# Mutations in a minibinder against a Desulfobulbus CheW-like domain

A phenylalanine on a loop marks one edge of the binding site on the target, a CheW-like domain-containing protein from Desulfobulbus sp. Beside it lie strands with largely hydrophobic side chains, which an 85-residue minibinder covers with two helices and a loop. Every structure and binding outcome here is computed, and none is measured.

Target sequence: METQSKEYSRSGKAVVIQMDGASEEDTSLFFLFTVNQVEEVLSEITLVEIPFAPEFIQGMCCWRGQVVPVIDIEKRFGLSGSTHTSSGRYLLVRTGAQDSTGGTQLLRCVFRVPDRIKVIQNVGDSSSIMPEKVGIKSSLVRGTFQQENDIFIVPDVASILEK

Starting binder: MEVEWEAYDSKGKVVVDIEFKNVDDEEKERIRSSFISFLSLKFFGAKLKSFKQGKDKLLIKIEVEHKYAKDFLKFLKQMLKFLKS

Here is the predicted structure of the unmutated complex.
Amino acid sequence: METQSKEYSRSGKAVVIQMDGASEEDTSLFFLFTVNQVEEVLSEITLVEIPFAPEFIQGMCCWRGQVVPVIDIEKRFGLSGSTHTSSGRYLLVRTGAQDSTGGTQLLRCVFRVPDRIKVIQNVGDSSSIMPEKVGIKSSLVRGTFQQENDIFIVPDVASILEK
Amino acid sequence: MEVEWEAYDSKGKVVVDIEFKNVDDEEKERIRSSFISFLSLKFFGAKLKSFKQGKDKLLIKIEVEHKYAKDFLKFLKQMLKFLKS
């Protein structure tokens, strides 16, 4: 008998970030996170650079006594066209990741994102699309879907942290 | 908390021993989480060789490629500064 499901409502709020670059014609691209994944939105961080890191890794920062990686999300996805046209914001996110014993370990990172963050209710009617249609590696996303002229990318945070 | 570390050569690699003293369980978990996050990025060729917990101490042994050792130690000092704050 299973009376408890992990059904927290999908009708809950989502955090979306509109990308500065990589729009084609009338198409807008967004990153999408659940509100539960987002622990904090920060305007400033203290960054420690990592020598020889790929360009998408900005470094590490301190958050509540923890040292967490800082990743430029547009660069991680290869969407770095006009990322300098607006001031950035930082999104502290968390995800569960399975350790080698089958337990769940909580991973955290900071994404540097365009300062175009909105909280929305349900995306509404949408259809799944292949990530490759917008030039994105399927291994880095949990899904991509389209609603009218808007394309939403749901990042796989654990996969983004793995090289 | 107090932090001590030592680096030495071993077979073309550099081994860094890090000791945290006078750390409680919450501090140990924050330190562990931070090193796991860093090691997951696989920079400097860094590999975790051991992670041992004592009553009020934590011992971490990391191996890095010799060519990156200077840069790793520079980064480690800043990481340790964050962890002590």
């Amino acid at each position: 008998m299973e009376t408890q499901s992990k059904e927290y409502s999908r009708s809950g709020k989502a955090v979306v970030i509109q990308m500065d670059g990589a729009s084609e014609e009338d198409t807008s691209l967004f990153f999408l996170f659940t509100v539960n994944q987002v622990e904090e939105v920060l305007s400033e961080i203290t960054l420690v650079e990592i020598p020889f890191a790929p360009e998408f890794i900005q470094g590490m920062c301190c958050w509540r006594g923890q040292v967490v990686p800082v990743i430029d999300i547009e660069k991680r996805f290869g969407l770095s066209g006009s990322t300098h046209t607006s001031s950035g914001r930082y999104l502290l996110v968390r995800t569960g990741a399975q350790d080698s014993t089958g337990g769940t370990q909580l991973l955290r990172c900071v994404f540097r994102v365009p300062d175009r963050i909105k909280v929305i209710q349900n995306v509404g009617d949408s259809s799944s699309i292949m990530p490759e249609k917008v030039g994105i590696k399927s291994s880095l996303v949990r899904g991509t879907f389209q609603q009218e002229n808007d394309i939403f990318i749901v990042p796989d945070v654990a996969s983004i942290l793995e090289k | 908390m107090e932090v001590e570390w030592e680096a030495y050569d071993s077979k073309g690699k550099v081994v860094v021993d890090i000791e945290f003293k006078n750390v409680d369980d919450e501090e140990k978990e924050r330190i562990r989480s931070s090193f796991i996050s860093f090691l997951s990025l696989k920079f400097f060729g860094a590999k975790l060789k051991s992670f041992k917990q004592g009553k009020d101490k934590l011992l971490i042994k990391i191996e890095v490629e010799h060519k990156y050792a200077k840069d790793f130690l520079k980064f480690l000092k800043q990481m340790l500064k964050f962890l002590k704050s």

Initially, the binder's first helix hydrogen bonds to the backbone of target G65 and V67, its loop lies against target I50 through I57, and its second helix runs from target F52 to V67. Each variant is built on and compared with the working design, the best so far. All mutations are in the binder.

(1) Y68F and Q78D change second-helix residues that touch target F52 and V48, respectively. The predicted consequence is preserved binding, and the working design stands. F68 and D78 keep the same partners, suggesting that the tyrosine hydroxyl and glutamine amide add little here.

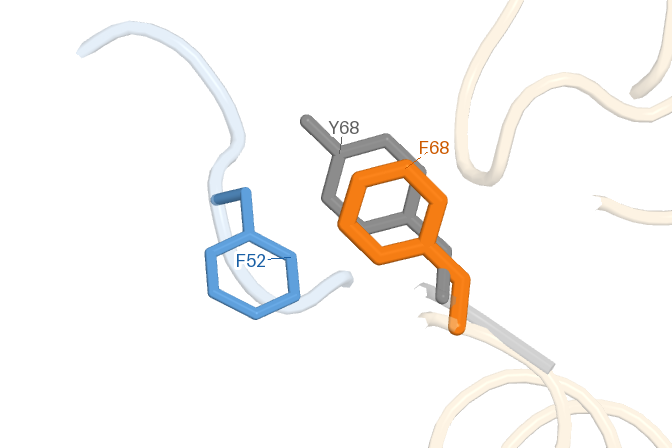
Y68F beside target F52, with the old side chain gray, the new one orange and target residues blue. Dashes in these pictures mark polar contacts in a single prediction; a bond that most other predictions lack is treated as absent in the text.

(2) F75M replaces a second-helix ring that rests on target V48, I50 and M60. Computationally, the variant binds far more favorably, and it becomes the working design. M75 keeps I50 and M60. Elsewhere, binder S37 gains a hydrogen bond to the target R108 backbone and binder F38 reaches target M60 and V67, although some packing along target I50 to F52 is lost. A flexible methionine may let the first helix settle closer than the rigid ring allows.

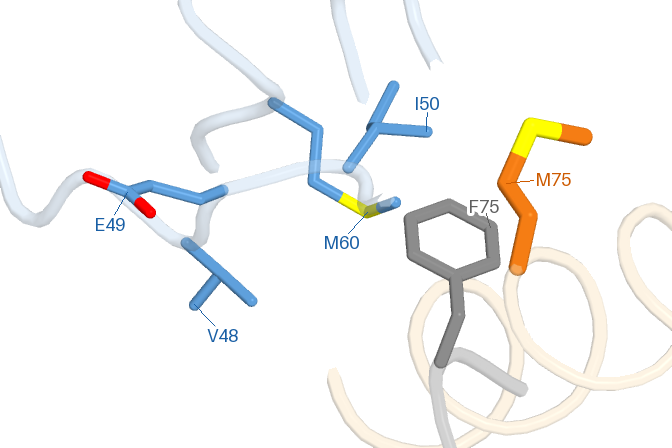
F75M with target V48, E49, I50 and M60.

(3) K42G and F44Y alter the binder loop, where K42 lies against target E162 and F44 against target F52. The pair loosens the predicted hold on the target and is dropped. Y44 hydrogen bonds to the target P51 backbone, while G42 only grazes target K163. Losing a lysine beside a glutamate, or making the loop more flexible, may outweigh the new bond, but neither mutation is tested alone.

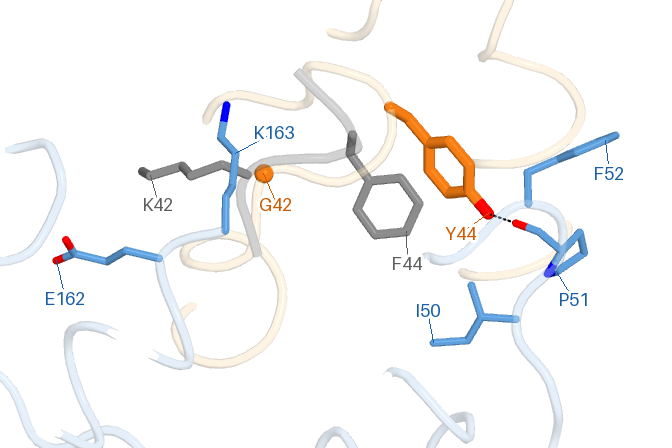
K42G and F44Y with target I50, P51, F52, E162 and K163.

(4) S37N changes the first-helix serine bonded to the target R108 backbone, and F82L changes a second-helix ring touching target V48, M60, C61, C62 and V67. The pair improves predicted binding and is carried forward. N37 keeps the R108 bond and adds hydrogen bonds to target Q66 and the V67 backbone, while L82 retains V48, M60 and V67. An amide that both donates and accepts hydrogen bonds suits exposed strand backbone, though leucine's smaller bulk could also contribute.

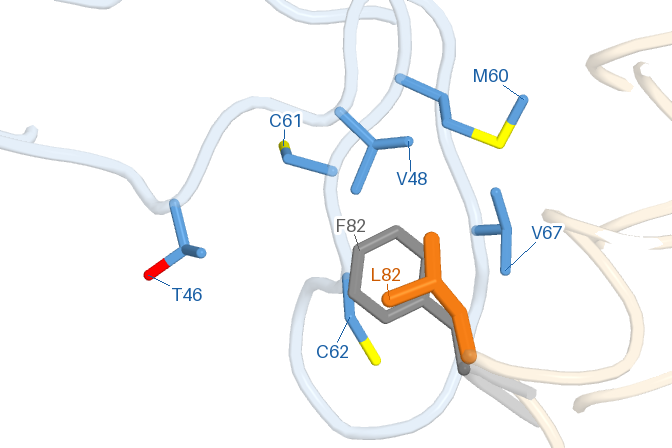
F82L with target V48, M60, C61, C62 and V67.

(5) K61R affects a binder strand position with no lasting target contact. The modelled association is about as strong as before, so the mutation is not kept. R61 also stays clear of the target, as fits a conservative change outside the interface.

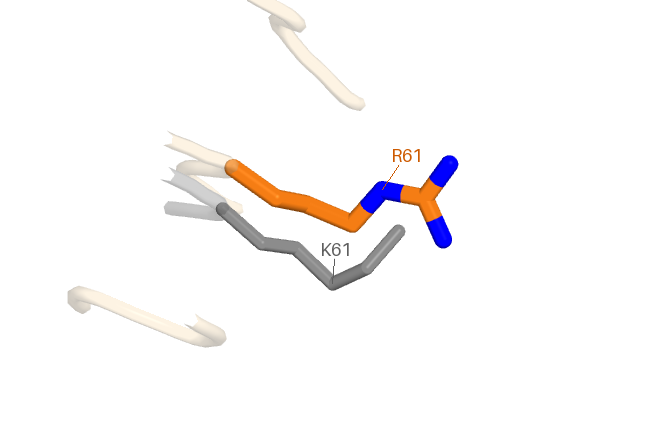
K61R, with no target residue near enough to be drawn.

(6) I36V shortens a first-helix side chain that touches target Q105. It makes little difference to predicted complex formation and is not adopted. V36 still reaches Q105, so the extra carbon appears dispensable.

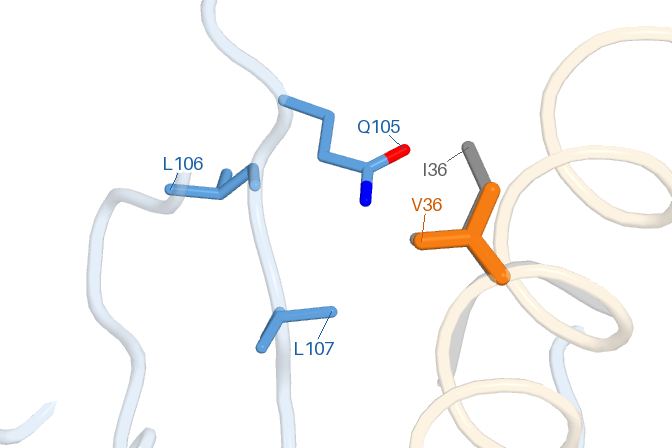
I36V with target Q105, L106 and L107.

(7) D71P and K74E alter the second helix, where D71 rests on target F52 and K74 only brushes it. Predicted binding is preserved, and the working design is unchanged. P71 keeps the F52 contact and E74 meets target P51, while binder F44 loses F52. This edge of the site seems tolerant of changes in charge.

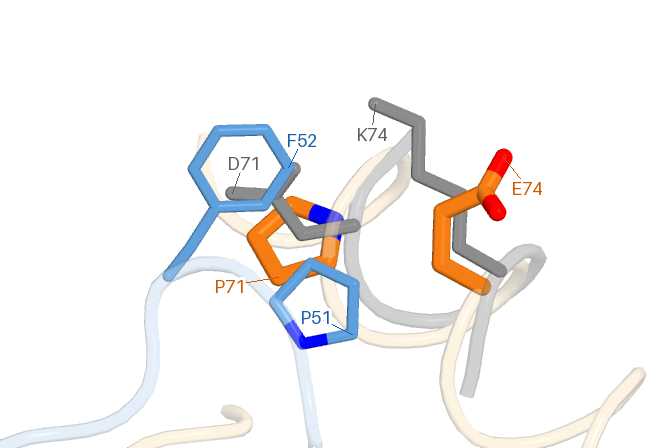
D71P and K74E with target P51 and F52.

(8) L41I changes a loop residue touching target I57, P69 and L161, and is paired with K74E at the fringe of target F52. Computationally, the variant binds comparably to the working design, which stays. I41 retains only P69, and E74 makes no steady contact. The contacts do not explain why the lost packing costs so little.

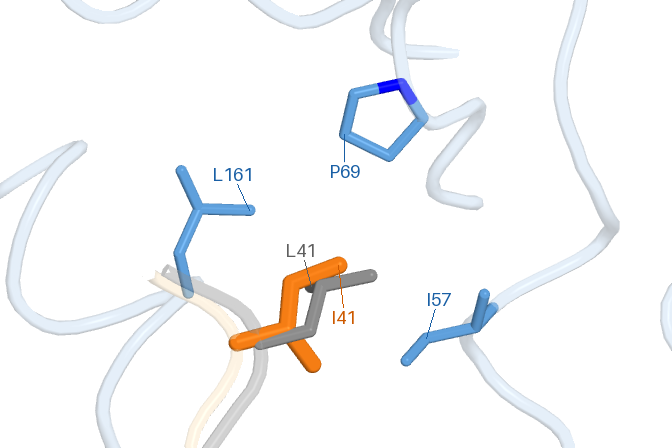
L41I with target I57, P69 and L161.

(9) K42R changes the lysine beside target E162, and M79E changes a second-helix methionine lying on target V67. The predicted hold becomes far looser, and the pair is discarded. No reliable bound arrangement emerges, so new contacts cannot be assigned. Burying a carboxylate against valine is a plausible cause, but the arginine's effect is not separated from it.

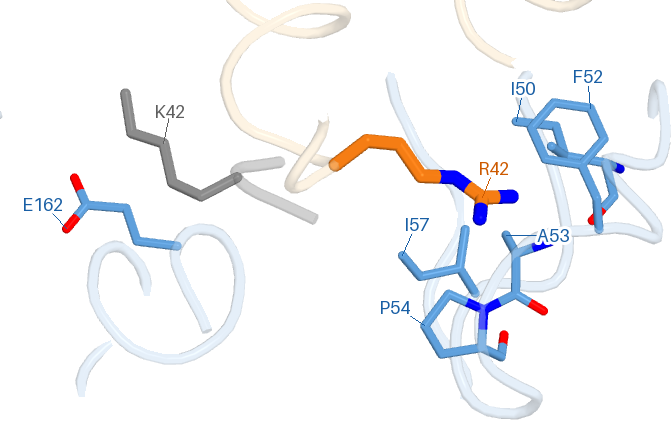
K42R laid onto the earlier design's pose, with target I50, F52, A53, P54, I57 and E162.

(10) N37V replaces the amide bonded to target Q66, V67 and R108, and L82K replaces the leucine on target V48, M60 and V67. The variant sharply reduces predicted binding and is not kept. V37 touches target P69 and L107 without those hydrogen bonds, and K82 touches only target C62. Either change could be costly, since one removes the backbone's polar partner and the other brings charge to a hydrophobic patch.

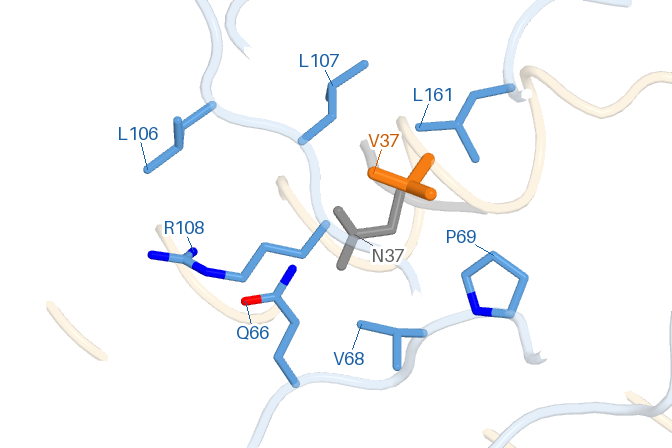
N37V with target Q66, V68, P69, L107 and R108.

(11) K42V removes the lysine next to target E162, and L83F enlarges a second-helix residue on target V67. The modelled association is much weaker, so the working design remains. V42 has no steady partner, F83 stays on V67, and binder N37 loses its bond to the V67 backbone. The larger ring may displace the first helix, or valine may alter the loop.

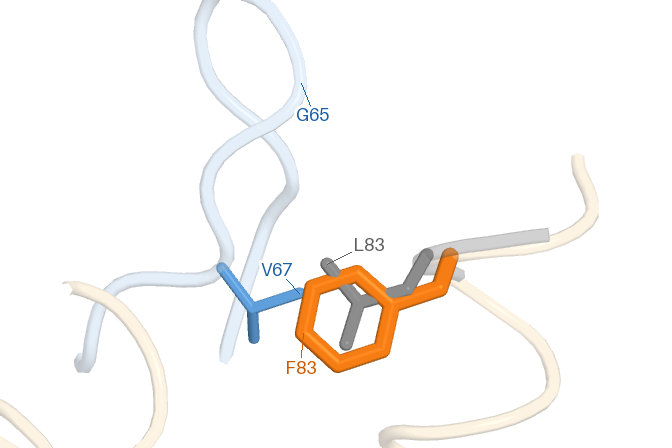
L83F with target G65 and V67.

(12) S34A changes a first-helix serine that touches target V67 and hydrogen bonds to its backbone, alongside I36V at target Q105. The result is a large predicted loss in complex formation, and the pair is dropped. A34 scarcely reaches V67, binder N37 also loses its bond there, and V36 keeps Q105. Because I36V alone is neutral, the missing serine hydroxyl is the likely cause.

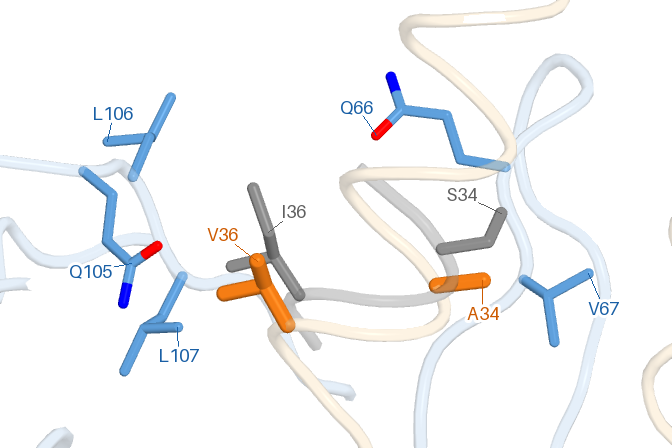
S34A and I36V with target Q66, V67, Q105, L106 and L107.

(13) K42W and D71E change the residues touching target E162 and F52, respectively. Predicted binding is greatly weakened, and neither is retained. W42 forms a backbone hydrogen bond to target K163, and E71 touches target P51 and F52, but binder F38, S40 and F43 lose target P69, L107 and A53, respectively. Since position 71 tolerates proline in variant 7, the bulky tryptophan is the likelier cause, though it is not isolated.

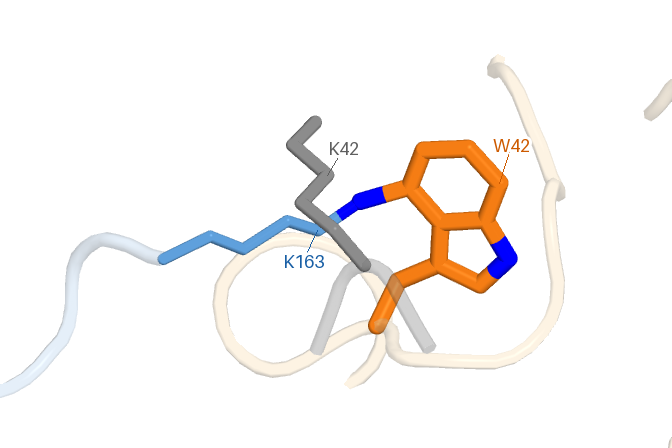
K42W with target K163, the old binder laid onto the new pose.

(14) K42G again removes the lysine at target E162, now with M75N at a methionine that only lightly touches target I50, F52 and M60 in the working design. Computationally, the variant binds less favorably and is set aside. G42 barely reaches target L161 and E162, while N75 meets target I50 and hydrogen bonds to the P51 backbone. As in variant 3, a bond to P51 accompanies a net loss, which may stem from the shared glycine.

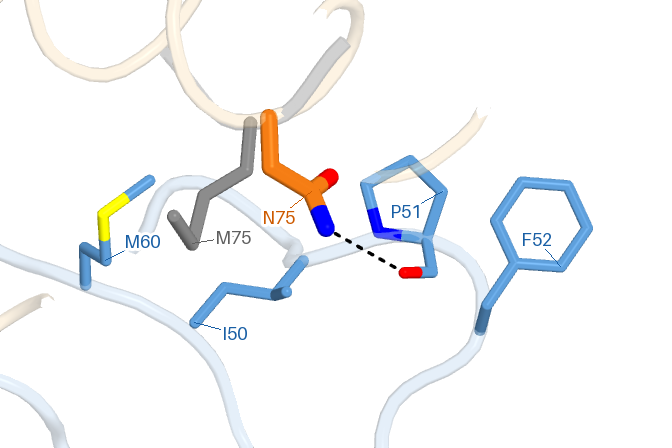
M75N with target I50, P51, F52 and M60.

(15) M75Q changes the same methionine, and L83M changes the leucine on target V67. The pair leaves the predicted hold much looser and is not adopted. Q75 lies against target I50, F52 and M60, and M83 keeps V67, but binder F38, S40 and L41 lose target P69, L107 and L161, respectively. An amide may be poorly suited to that nonpolar patch, although position 83 could also be responsible.

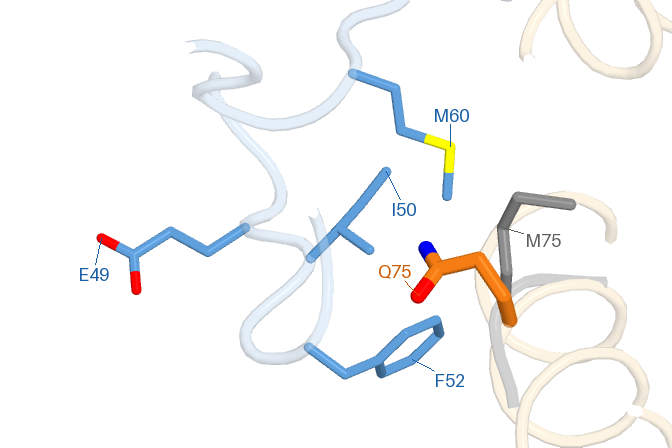
M75Q with target E49, I50, F52 and M60.

(16) S40V changes a first-helix serine touching target L107, and Q78K changes the glutamine on target V48 and M60. The pair improves predicted binding and becomes the working design. V40 offers L107 a nonpolar partner, while K78 keeps V48 and M60 and adds a hydrogen bond to the target E49 backbone. Both changes are chemically plausible contributors, and their effects are not separated.

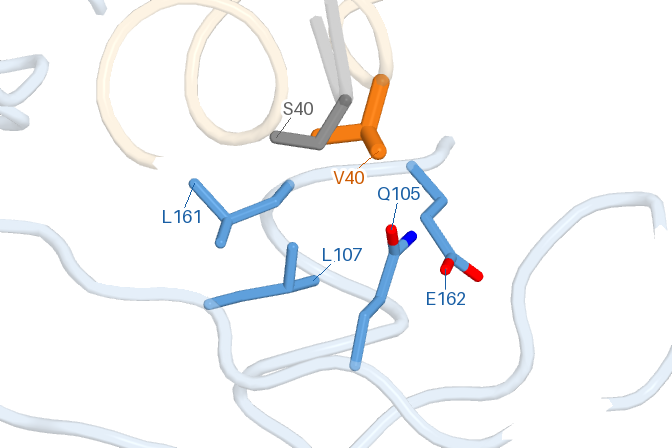
S40V with target Q105, L107, L161 and E162.

The best design overall is variant 16, which carries S37N, S40V, F75M, Q78K and F82L. It is predicted to bind far better than the starting binder, with a confidently modelled interface.

Final binder: MEVEWEAYDSKGKVVVDIEFKNVDDEEKERIRSSFINFLVLKFFGAKLKSFKQGKDKLLIKIEVEHKYAKDFLKMLKKMLKLLKS

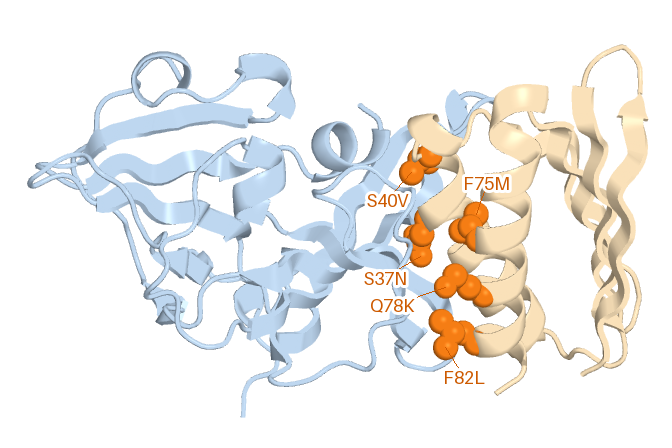
The final complex, with the target pale blue, the binder pale orange and side chains that differ from the start as orange spheres.

The predictions favor a binder that combines hydrogen bonds to exposed target backbone with hydrophobic cover around them. Target V67 is central to both. Binder S34 and N37 supply small polar side chains for its backbone, with N37 also reaching target Q66 and R108. Binder F38, M79, L82 and L83 provide nonpolar packing across target V48, M60 and V67, and L41, F43 and F44 extend it toward target I57 and F52. At binder position 75, flexible methionine is strongly favored over phenylalanine, the one gain traced to a single mutation. Valine at 40 and lysine at 78 are favored as a pair, while 36, 61, 68, 71 and 74 tolerate the substitutions tried.

The predictions disfavor removing the hydrogen-bonding groups at binder 34 and 37, placing charge at 79 or 82, placing amides at 75, and replacing L83. Every variant that replaces binder K42 also fares worse, although the final model shows no steady contact for it. These cautions all come from paired mutations, and the one for S34 is the best supported.